The target is FliS from Cellvibrionaceae, a flagellar export chaperone that escorts flagellin before its secretion. Its binding site is mostly helical and mixes hydrophobic side chains with charged ones. The binder is an 89-residue minibinder with three helices, and every mutation below is in the binder. The structures and all effects on binding are a model's presumably reasonable estimates, and none has been measured.

Target sequence: MSIAVTQAAVTMEDAGEELTPHQVIQLLLDGALERLDQAALQLRCGREQEAGKLMGKAIGIINGLRESLDFDRGGEMAVKLDTLYGYLIRRLSEAEVDTGEFVLAESCKMLGELKAGWDDMAA

Starting design, the initial lead: MKKKNDDAYEIILKHAKEVKKMLKKYKEYFKENPEKSLILLNPEKLLKVAESLKDEIDSAEDEEEKEDKRDDLEFFLKAFLAIEKGEKK

Predicted structure:
């Protein structure tokens, strides 16, 4: 574990940006969804390079969520999430100009279902 | 045009809905065990994700790529802090 990484995290906490564990996951899921929504908008406007950058950012967030899954504690839910995240990463990475809007729509639908469940957990 | 992965799409969408149902079941568990709210994320693995991002930032040549990955690094550090703080209670 890097001391510099740990120290940066402590500095952010001292700045008063304290979030609950649930809120952090909400922000990550929102961040991915927002980038996918904006990517779809950019693609409809013919801005393929901007759409690709936004899709890449969403993939990065989803991959981080996937890589950090706790299978010992999460059990069957972690397995299903791993399958879901893996599908999303594959589809978004394989998306081409003529299929991009469809891939983005299906990805938003899938991730949206997860986020809706996560949000309801805090209510 | 219809994509080749129609069957896979429906199967994976079903998985997303099943996870949603599972999260509803965990709602009562988390009310009784708030320190366990992130049982899906492992803090040591989160640090590994952060370390990998730092290595990618250090090796990247493009400043836009570096800045993009720094944003990601910040998110996963916040997740680590939130989980570690919750688990200390």
């Amino acid at each position: 574990m890097s001391i510099a990484v740990t120290q940066a995290a402590v500095t952010m906490e001292d700045a008063g940006e304290e979030l609950t564990p649930h809120q952090v996951i909400q922000l990550l899921l929102d961040g991915a969804l927002e980038r996918l929504d904006q990517a779809a908008l950019q693609l409809r406007c013919g801005r393929e390079q901007e759409a690709g950058k936004l899709m890449g950012k969403a993939i990065g967030i989803i991959n981080g969520l996937r890589e950090s899954l706790d299978f010992d504690r999460g059990g069957e839910m972690a397995v299903k999430l791993d399958t879901l995240y893996g599908y999303l990463i594959r589809r978004l990475s394989e998306a081409e100009v003529d299929t991009g809007e469809f891939v983005l729509a299906e990805s938003c639908k899938m991730l949206g279902e997860l986020k809706a469940g996560w949000d309801d957990m805090a209510a | 045009m219809k994509k080749k992965n129609d069957d896979a799409y429906e199967i994976i969408l079903k998985h997303a809905k099943e996870v949603k149902k599972m999260l509803k079941k965990y709602k009562e568990y988390f009310k009784e065990n708030p320190e366990k709210s992130l049982i899906l994320l492992n803090p040591e693995k989160l640090l590994k994700v952060a370390e990998s991002l730092k290595d990618e930032i250090d090796s990247a040549e493009d400043e836009e790529e570096k800045e993009d990955k720094r944003d990601d690094l910040e998110f996963f550090l916040k997740a680590f802090l939130a989980i570690e703080k919750g688990e200390k209670k």

### Variant 1

What does K27V+L41Y+K45M do to the starting design?

Prediction: It is expected to reduce affinity greatly, and no reliable pose emerges. In the lead, loop residue Leu41 rests against target Ile25, Leu65 and Ser68, while binder Lys27 and Lys45 hydrogen-bond to the target backbone at Asp120 and Leu69. Valine and methionine side chains cannot donate those bonds, and tyrosine may be too bulky, but the effects cannot be separated.

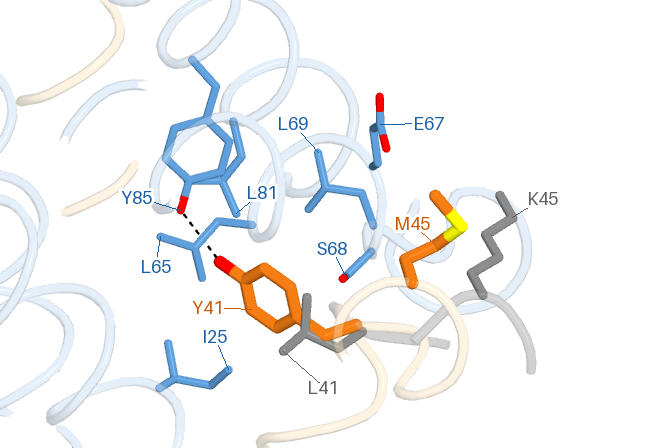
L41Y and K45M near target Ile25, Leu65, Ser68 and Leu69, with old side chains gray, new ones orange and target residues blue. Only one of the repeated predictions is pictured each time, with dashes for its possible hydrogen bonds; the discussion ignores those that don't recur across predictions.

### Variant 2

How does N5R+E51Q+K78I compare with the current lead?

Prediction: Predicted affinity is essentially unchanged, and the lead stays. Binder Arg5 gains contact with target Phe102 and a salt bridge to Glu106. In helix 2, Gln51 loses the hydrogen bond to the backbone of target Ser2. In helix 3, Ile78 still touches target Met12 but gives up the salt bridge to Glu17. Gains and losses may cancel.

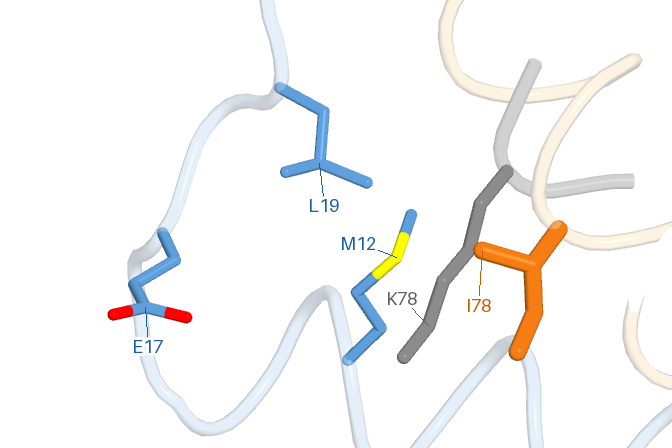
K78I beside target Met12, Glu17 and Leu19.

### Variant 3

What follows from L38F+L41K+E64W?

Prediction: This variant is predicted to bind far more weakly, and its placement is uncertain. The lead's Leu38 touches target Pro21, and its Glu64 pairs with target Lys53, a salt bridge tryptophan cannot make. Lysine at binder position 41 would also bring a charge to a largely nonpolar patch, plausibly at a cost.

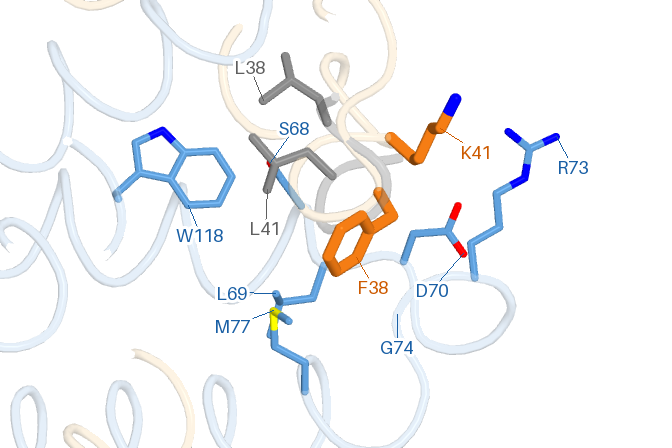
L41K and L38F with target Ser68, Leu69, Asp70 and Trp118.

### Variant 4

Is V49G+A50S+K78A favorable?

Prediction: It is computed to be unfavorable, without a trustworthy pose. Binder Val49 covers target Gly64, and Ala50 only grazes target Val5. Glycine removes that cover and may loosen helix 2. Alanine at binder position 78 cannot pair with target Glu17 and, unlike isoleucine, may be too short to reach Met12.

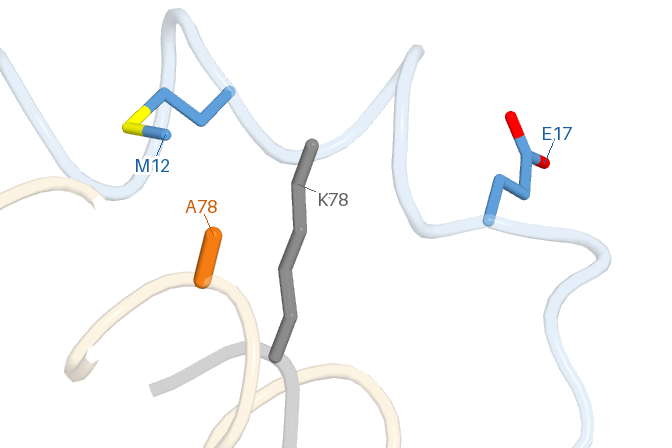
K78A near target Met12 and Glu17.

### Variant 5

What happens with Y9E+N42S+F75D?

Prediction: Predicted affinity is much higher, and this becomes the current lead. In helix 1, Glu9 loses the tyrosine's contact with target Met110 and sits near the like-charged Glu106. Binder Ser42 keeps the backbone hydrogen bond to target Ser68 but loses the bond to Asp70. Binder Asp75 touches target Leu27, whereas phenylalanine touched Leu28.

These changes do not readily explain the gain. New contacts elsewhere may contribute: binder Ile39 forms a backbone hydrogen bond with target Gly74, binder Leu41 reaches target Leu69, and binder Ala79 meets target Val24.

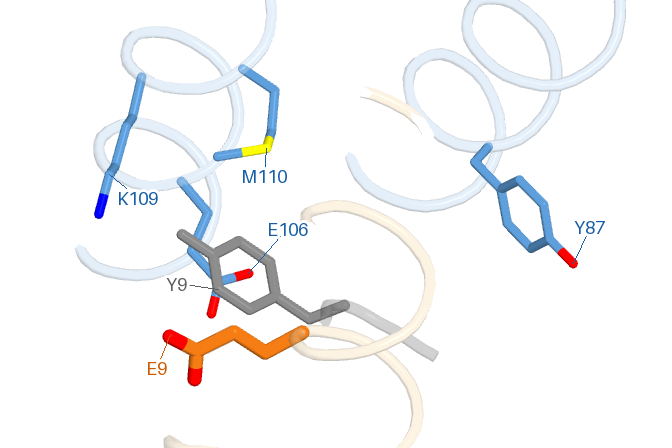
Y9E among target Tyr87, Glu106, Lys109 and Met110.

### Variant 6

How does the current lead respond to M22S+A50V+E87A?

Prediction: The combination is predicted to diminish binding. In helix 1, Met22 spans target Glu76, Met77 and Lys80. Serine adds a hydrogen bond to that lysine but no longer reaches the glutamate. Binder Ala87 forfeits a salt bridge to target Arg73, and binder Val50 makes no lasting contact. The new bond apparently cannot repay the losses.

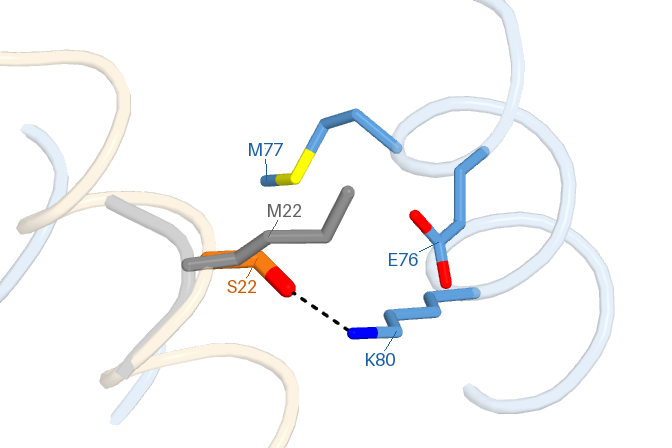
M22S facing target Glu76, Met77 and Lys80.

### Variant 7

What is the effect of K2L+E9D+V19L?

Prediction: The variant is predicted to bind more tightly and takes over as the current lead. Binder Asp9 remains near target Glu106, but now hydrogen-bonds to Tyr87, forms a salt bridge with Arg91 and touches Met110. The shorter side chain seems to position its carboxylate better.

In the same helix, Leu19 keeps valine's contacts with target Met77 and Lys80 and adds Leu81 and Leu84, probably filling a hydrophobic hollow. Binder position 2 has no persistent contact before or after. Either interface mutation, or both, could supply the gain.

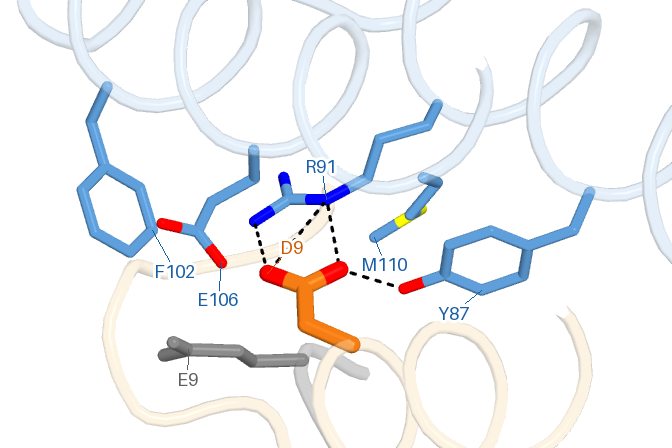
E9D with target Tyr87, Arg91, Glu106 and Met110.

### Variant 8

Does N5P+D9E+L41N raise or lower affinity?

Prediction: Predicted affinity is far lower, and the complex cannot be modelled with confidence. Binder Asn5 had no stable contact to lose. Glutamate may disturb the bonds from binder Asp9 to target Tyr87 and Arg91, while polar Asn41 seems a poor substitute for leucine against target Ile25 and Leu69.

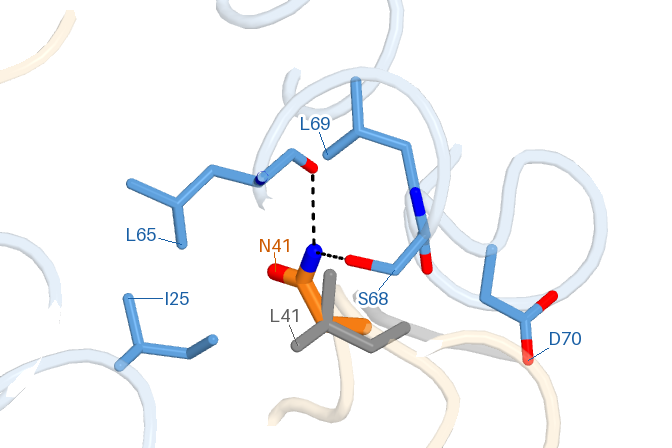
L41N near target Ile25, Ser68 and Leu69.

### Variant 9

How does I39F+A79V+K85L fare?

Prediction: It is computed to be strongly unfavorable. In the binder loop, Phe39 keeps contact with target Arg73 and adds Gly74, while in helix 3 Val79 still meets target Val24. The clearest loss is binder Lys85, which touched target Glu13 and paired with Glu18. Leucine does neither, and lacks the charge suited to this acidic patch. Binder Leu19 also loses target Met77.

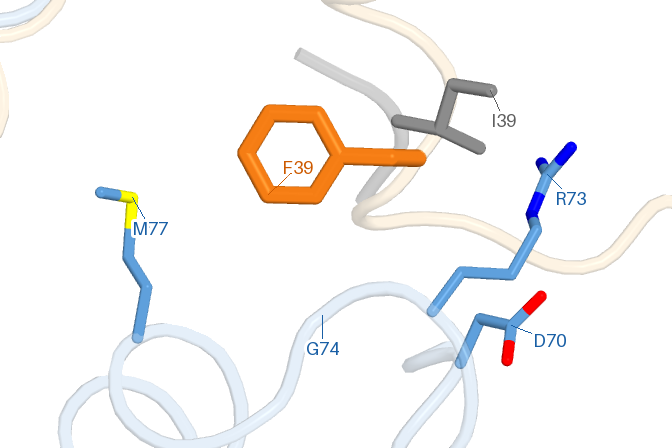
I39F beside target Asp70, Arg73 and Gly74.

### Variant 10

What comes of L2I+I39M+L46F?

Prediction: These mutations are expected to reduce affinity sharply. Binder position 2 still has no regular partner, Met39 keeps target Arg73, and binder Phe46 adds target Leu28 to its contact with Ser68. Those contacts do not account for the drop. Elsewhere, binder Leu19 loses target Met77 and binder Ile83 loses target Pro21, hinting at a shifted fit.

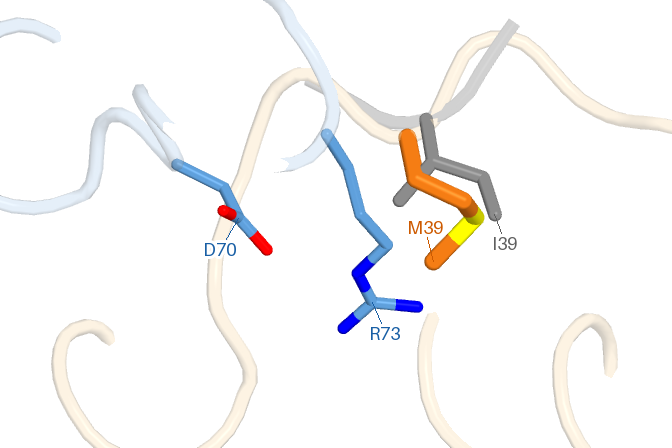
I39M next to target Asp70 and Arg73.

### Variant 11

Where does L2A+L19S+D55W leave binding?

Prediction: The design is predicted to bind much more weakly. Binder positions 2 and 55 make no sustained contact in either form, which points to position 19. Leucine lay against target Met77, Lys80, Leu81 and Leu84, whereas small, polar serine only brushes Lys80, Leu84 and Leu114. Binder Asp9 and Leu13 also lose target Met110, suggesting that helix 1 sits less snugly.

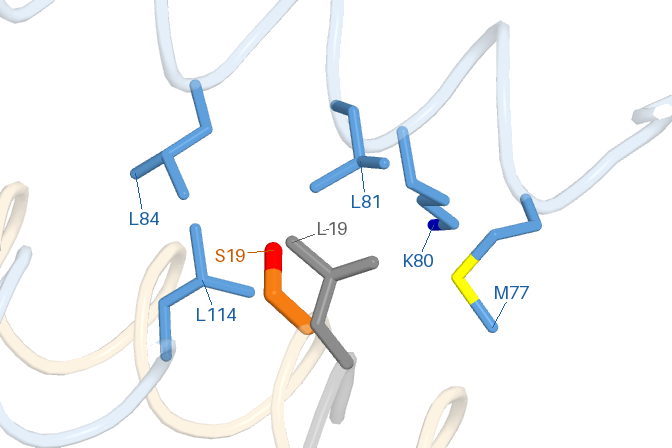
L19S among target Met77, Lys80, Leu81, Leu84 and Leu114.

### Variant 12

What does M1H+A8D+D9E change?

Prediction: Predicted affinity is lower than the lead's. Binder His1 loses only faint contacts with target Glu96 and Asp98. Binder Asp8 trades contact with target Tyr87 for a salt bridge to Arg90. Binder Glu9 loses target Tyr87, Arg91 and Met110 yet stays near the like-charged Glu106, so side-chain length appears to matter even when charge is preserved.

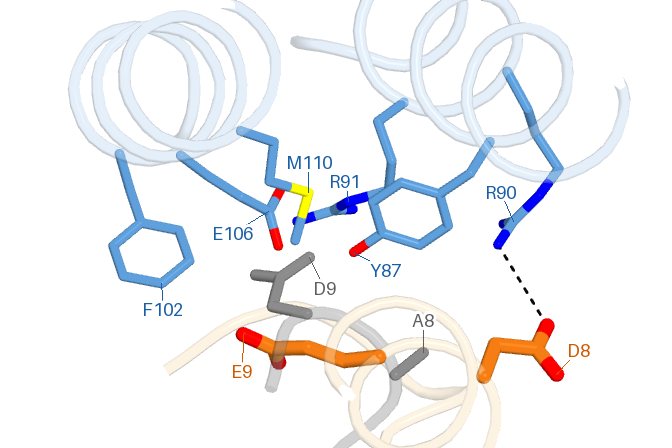
D9E and A8D with target Tyr87, Arg90, Arg91 and Glu106.

### Variant 13

How does L40F+L46I+L47N affect the complex?

Prediction: The set is predicted to diminish binding greatly. In the binder loop, Phe40 retains leucine's backbone hydrogen bond to target Asp70 and its contacts with Met77, Leu81 and Trp118. In helix 2, Ile46 only skims target Ser68, and Asn47 loses a marginal contact with target Val5. Binder Ile39 and Leu41 lose target Arg73 and Ile25, respectively, so the loop may have shifted.

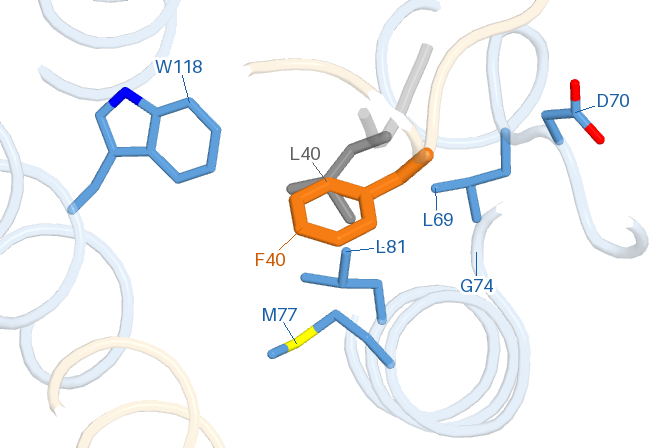
L40F near target Asp70, Met77, Leu81 and Trp118.

### Variant 14

What is expected of D9Y+I12V+E74R?

Prediction: The variant is computed to be highly unfavorable. Binder Tyr9 touches target Glu106 but loses aspartate's bonds to Tyr87 and Arg91, the likeliest cost. The smaller binder Val12 keeps target Tyr87 and Met110. Binder Arg74 keeps target Met12 and removes a like-charge encounter with Glu17, but any benefit is apparently outweighed.

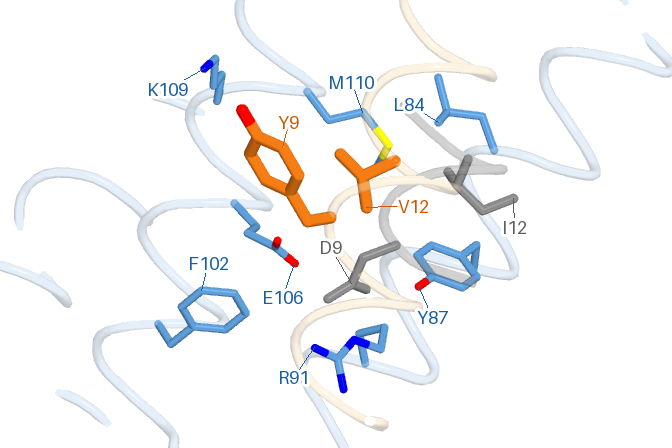
D9Y and I12V with target Tyr87, Arg91, Glu106 and Met110.

### Variant 15

How does Y26L+L41Y+L81S measure up?

Prediction: Much weaker binding is predicted, with no dependable pose. In the lead, Tyr26 in helix 1 touches target Met77, and Leu81 in helix 3 covers target Ala9, Met12 and Glu13. Both replacements offer less surface. Binder Leu41 is replaced too, as in the other variants where its loss accompanied a steep predicted drop, though always alongside further mutations.

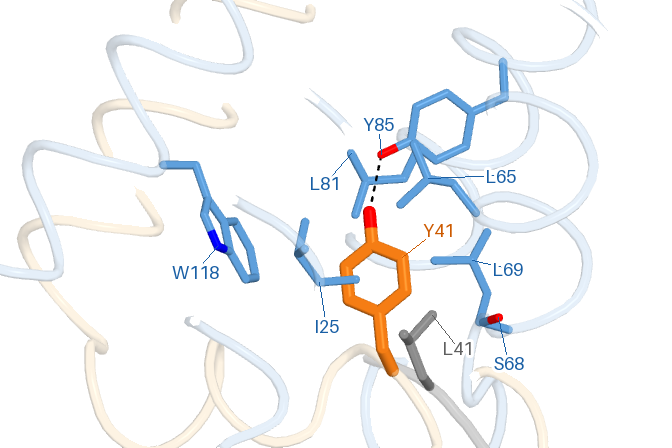
L41Y among target Ile25, Leu65, Ser68 and Leu69.

### Variant 16

What results from L23Y+K27N+L77P?

Prediction: It is expected to reduce affinity severely, and the binding mode is unresolved. Binder Leu23 nestles among target Met77, Gly117, Trp118 and Met121, where tyrosine may not fit. Binder Asn27 cannot reproduce lysine's salt bridge to target Asp120. Proline at binder position 77, which touched target Met12, probably distorts helix 3.

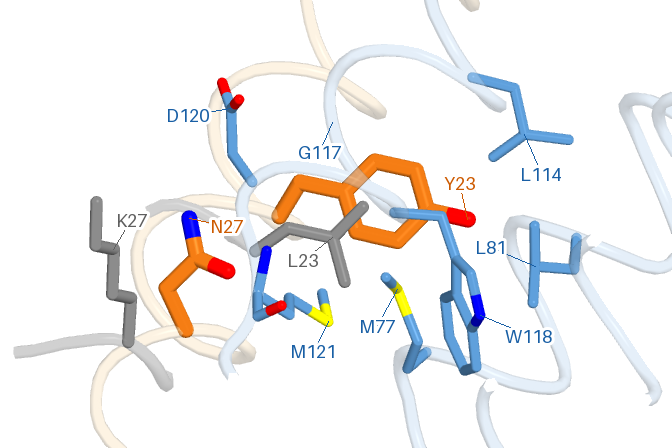
L23Y and K27N with target Met77, Trp118, Asp120 and Met121.

### The resulting design

Variant 7 is the best overall, differing from the start by K2L+Y9D+V19L+N42S+F75D. It is predicted to bind far more tightly than the starting design, with a confidently modelled interface.

Final sequence: MLKKNDDADEIILKHAKELKKMLKKYKEYFKENPEKSLILLSPEKLLKVAESLKDEIDSAEDEEEKEDKRDDLEDFLKAFLAIEKGEKK

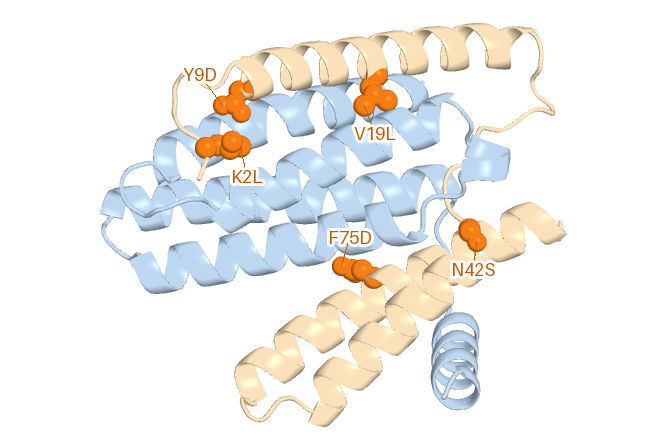
The whole final complex, with the target pale blue, the binder pale orange and side chains that differ from the start as orange spheres.

### What FliS wants from a binder

The predictions favor a hydrophobic face on helix 1 with charged partners around it. Binder position 19 suits leucine, which reaches target Met77, Leu81 and Leu84, while binder Ile12, Leu13, Met22 and Leu23 extend the packing. Binder position 9 suits aspartate, bonded to target Tyr87 and Arg91. Binder Glu18, Lys20 and Lys27 complement target Lys80, Glu113 and Asp120.

In the binder loop, the predictions favor keeping Ile39, Leu40 and especially Leu41, along with the backbone hydrogen bonds to target Ser68 and Asp70. Helix 2 does best with Leu46 and Val49. Helix 3 contributes hydrophobic Phe76, Leu77 and Leu81, with Lys85 and Glu87 pairing with target Glu18 and Arg73.

The predictions argue against glutamate or tyrosine in place of binder Asp9, serine at 19, aromatic or polar residues at 41, bulkier residues at 38 to 40, and glycine or proline within the contacting helices. Because every variant combines mutations, these preferences for individual positions remain inferences.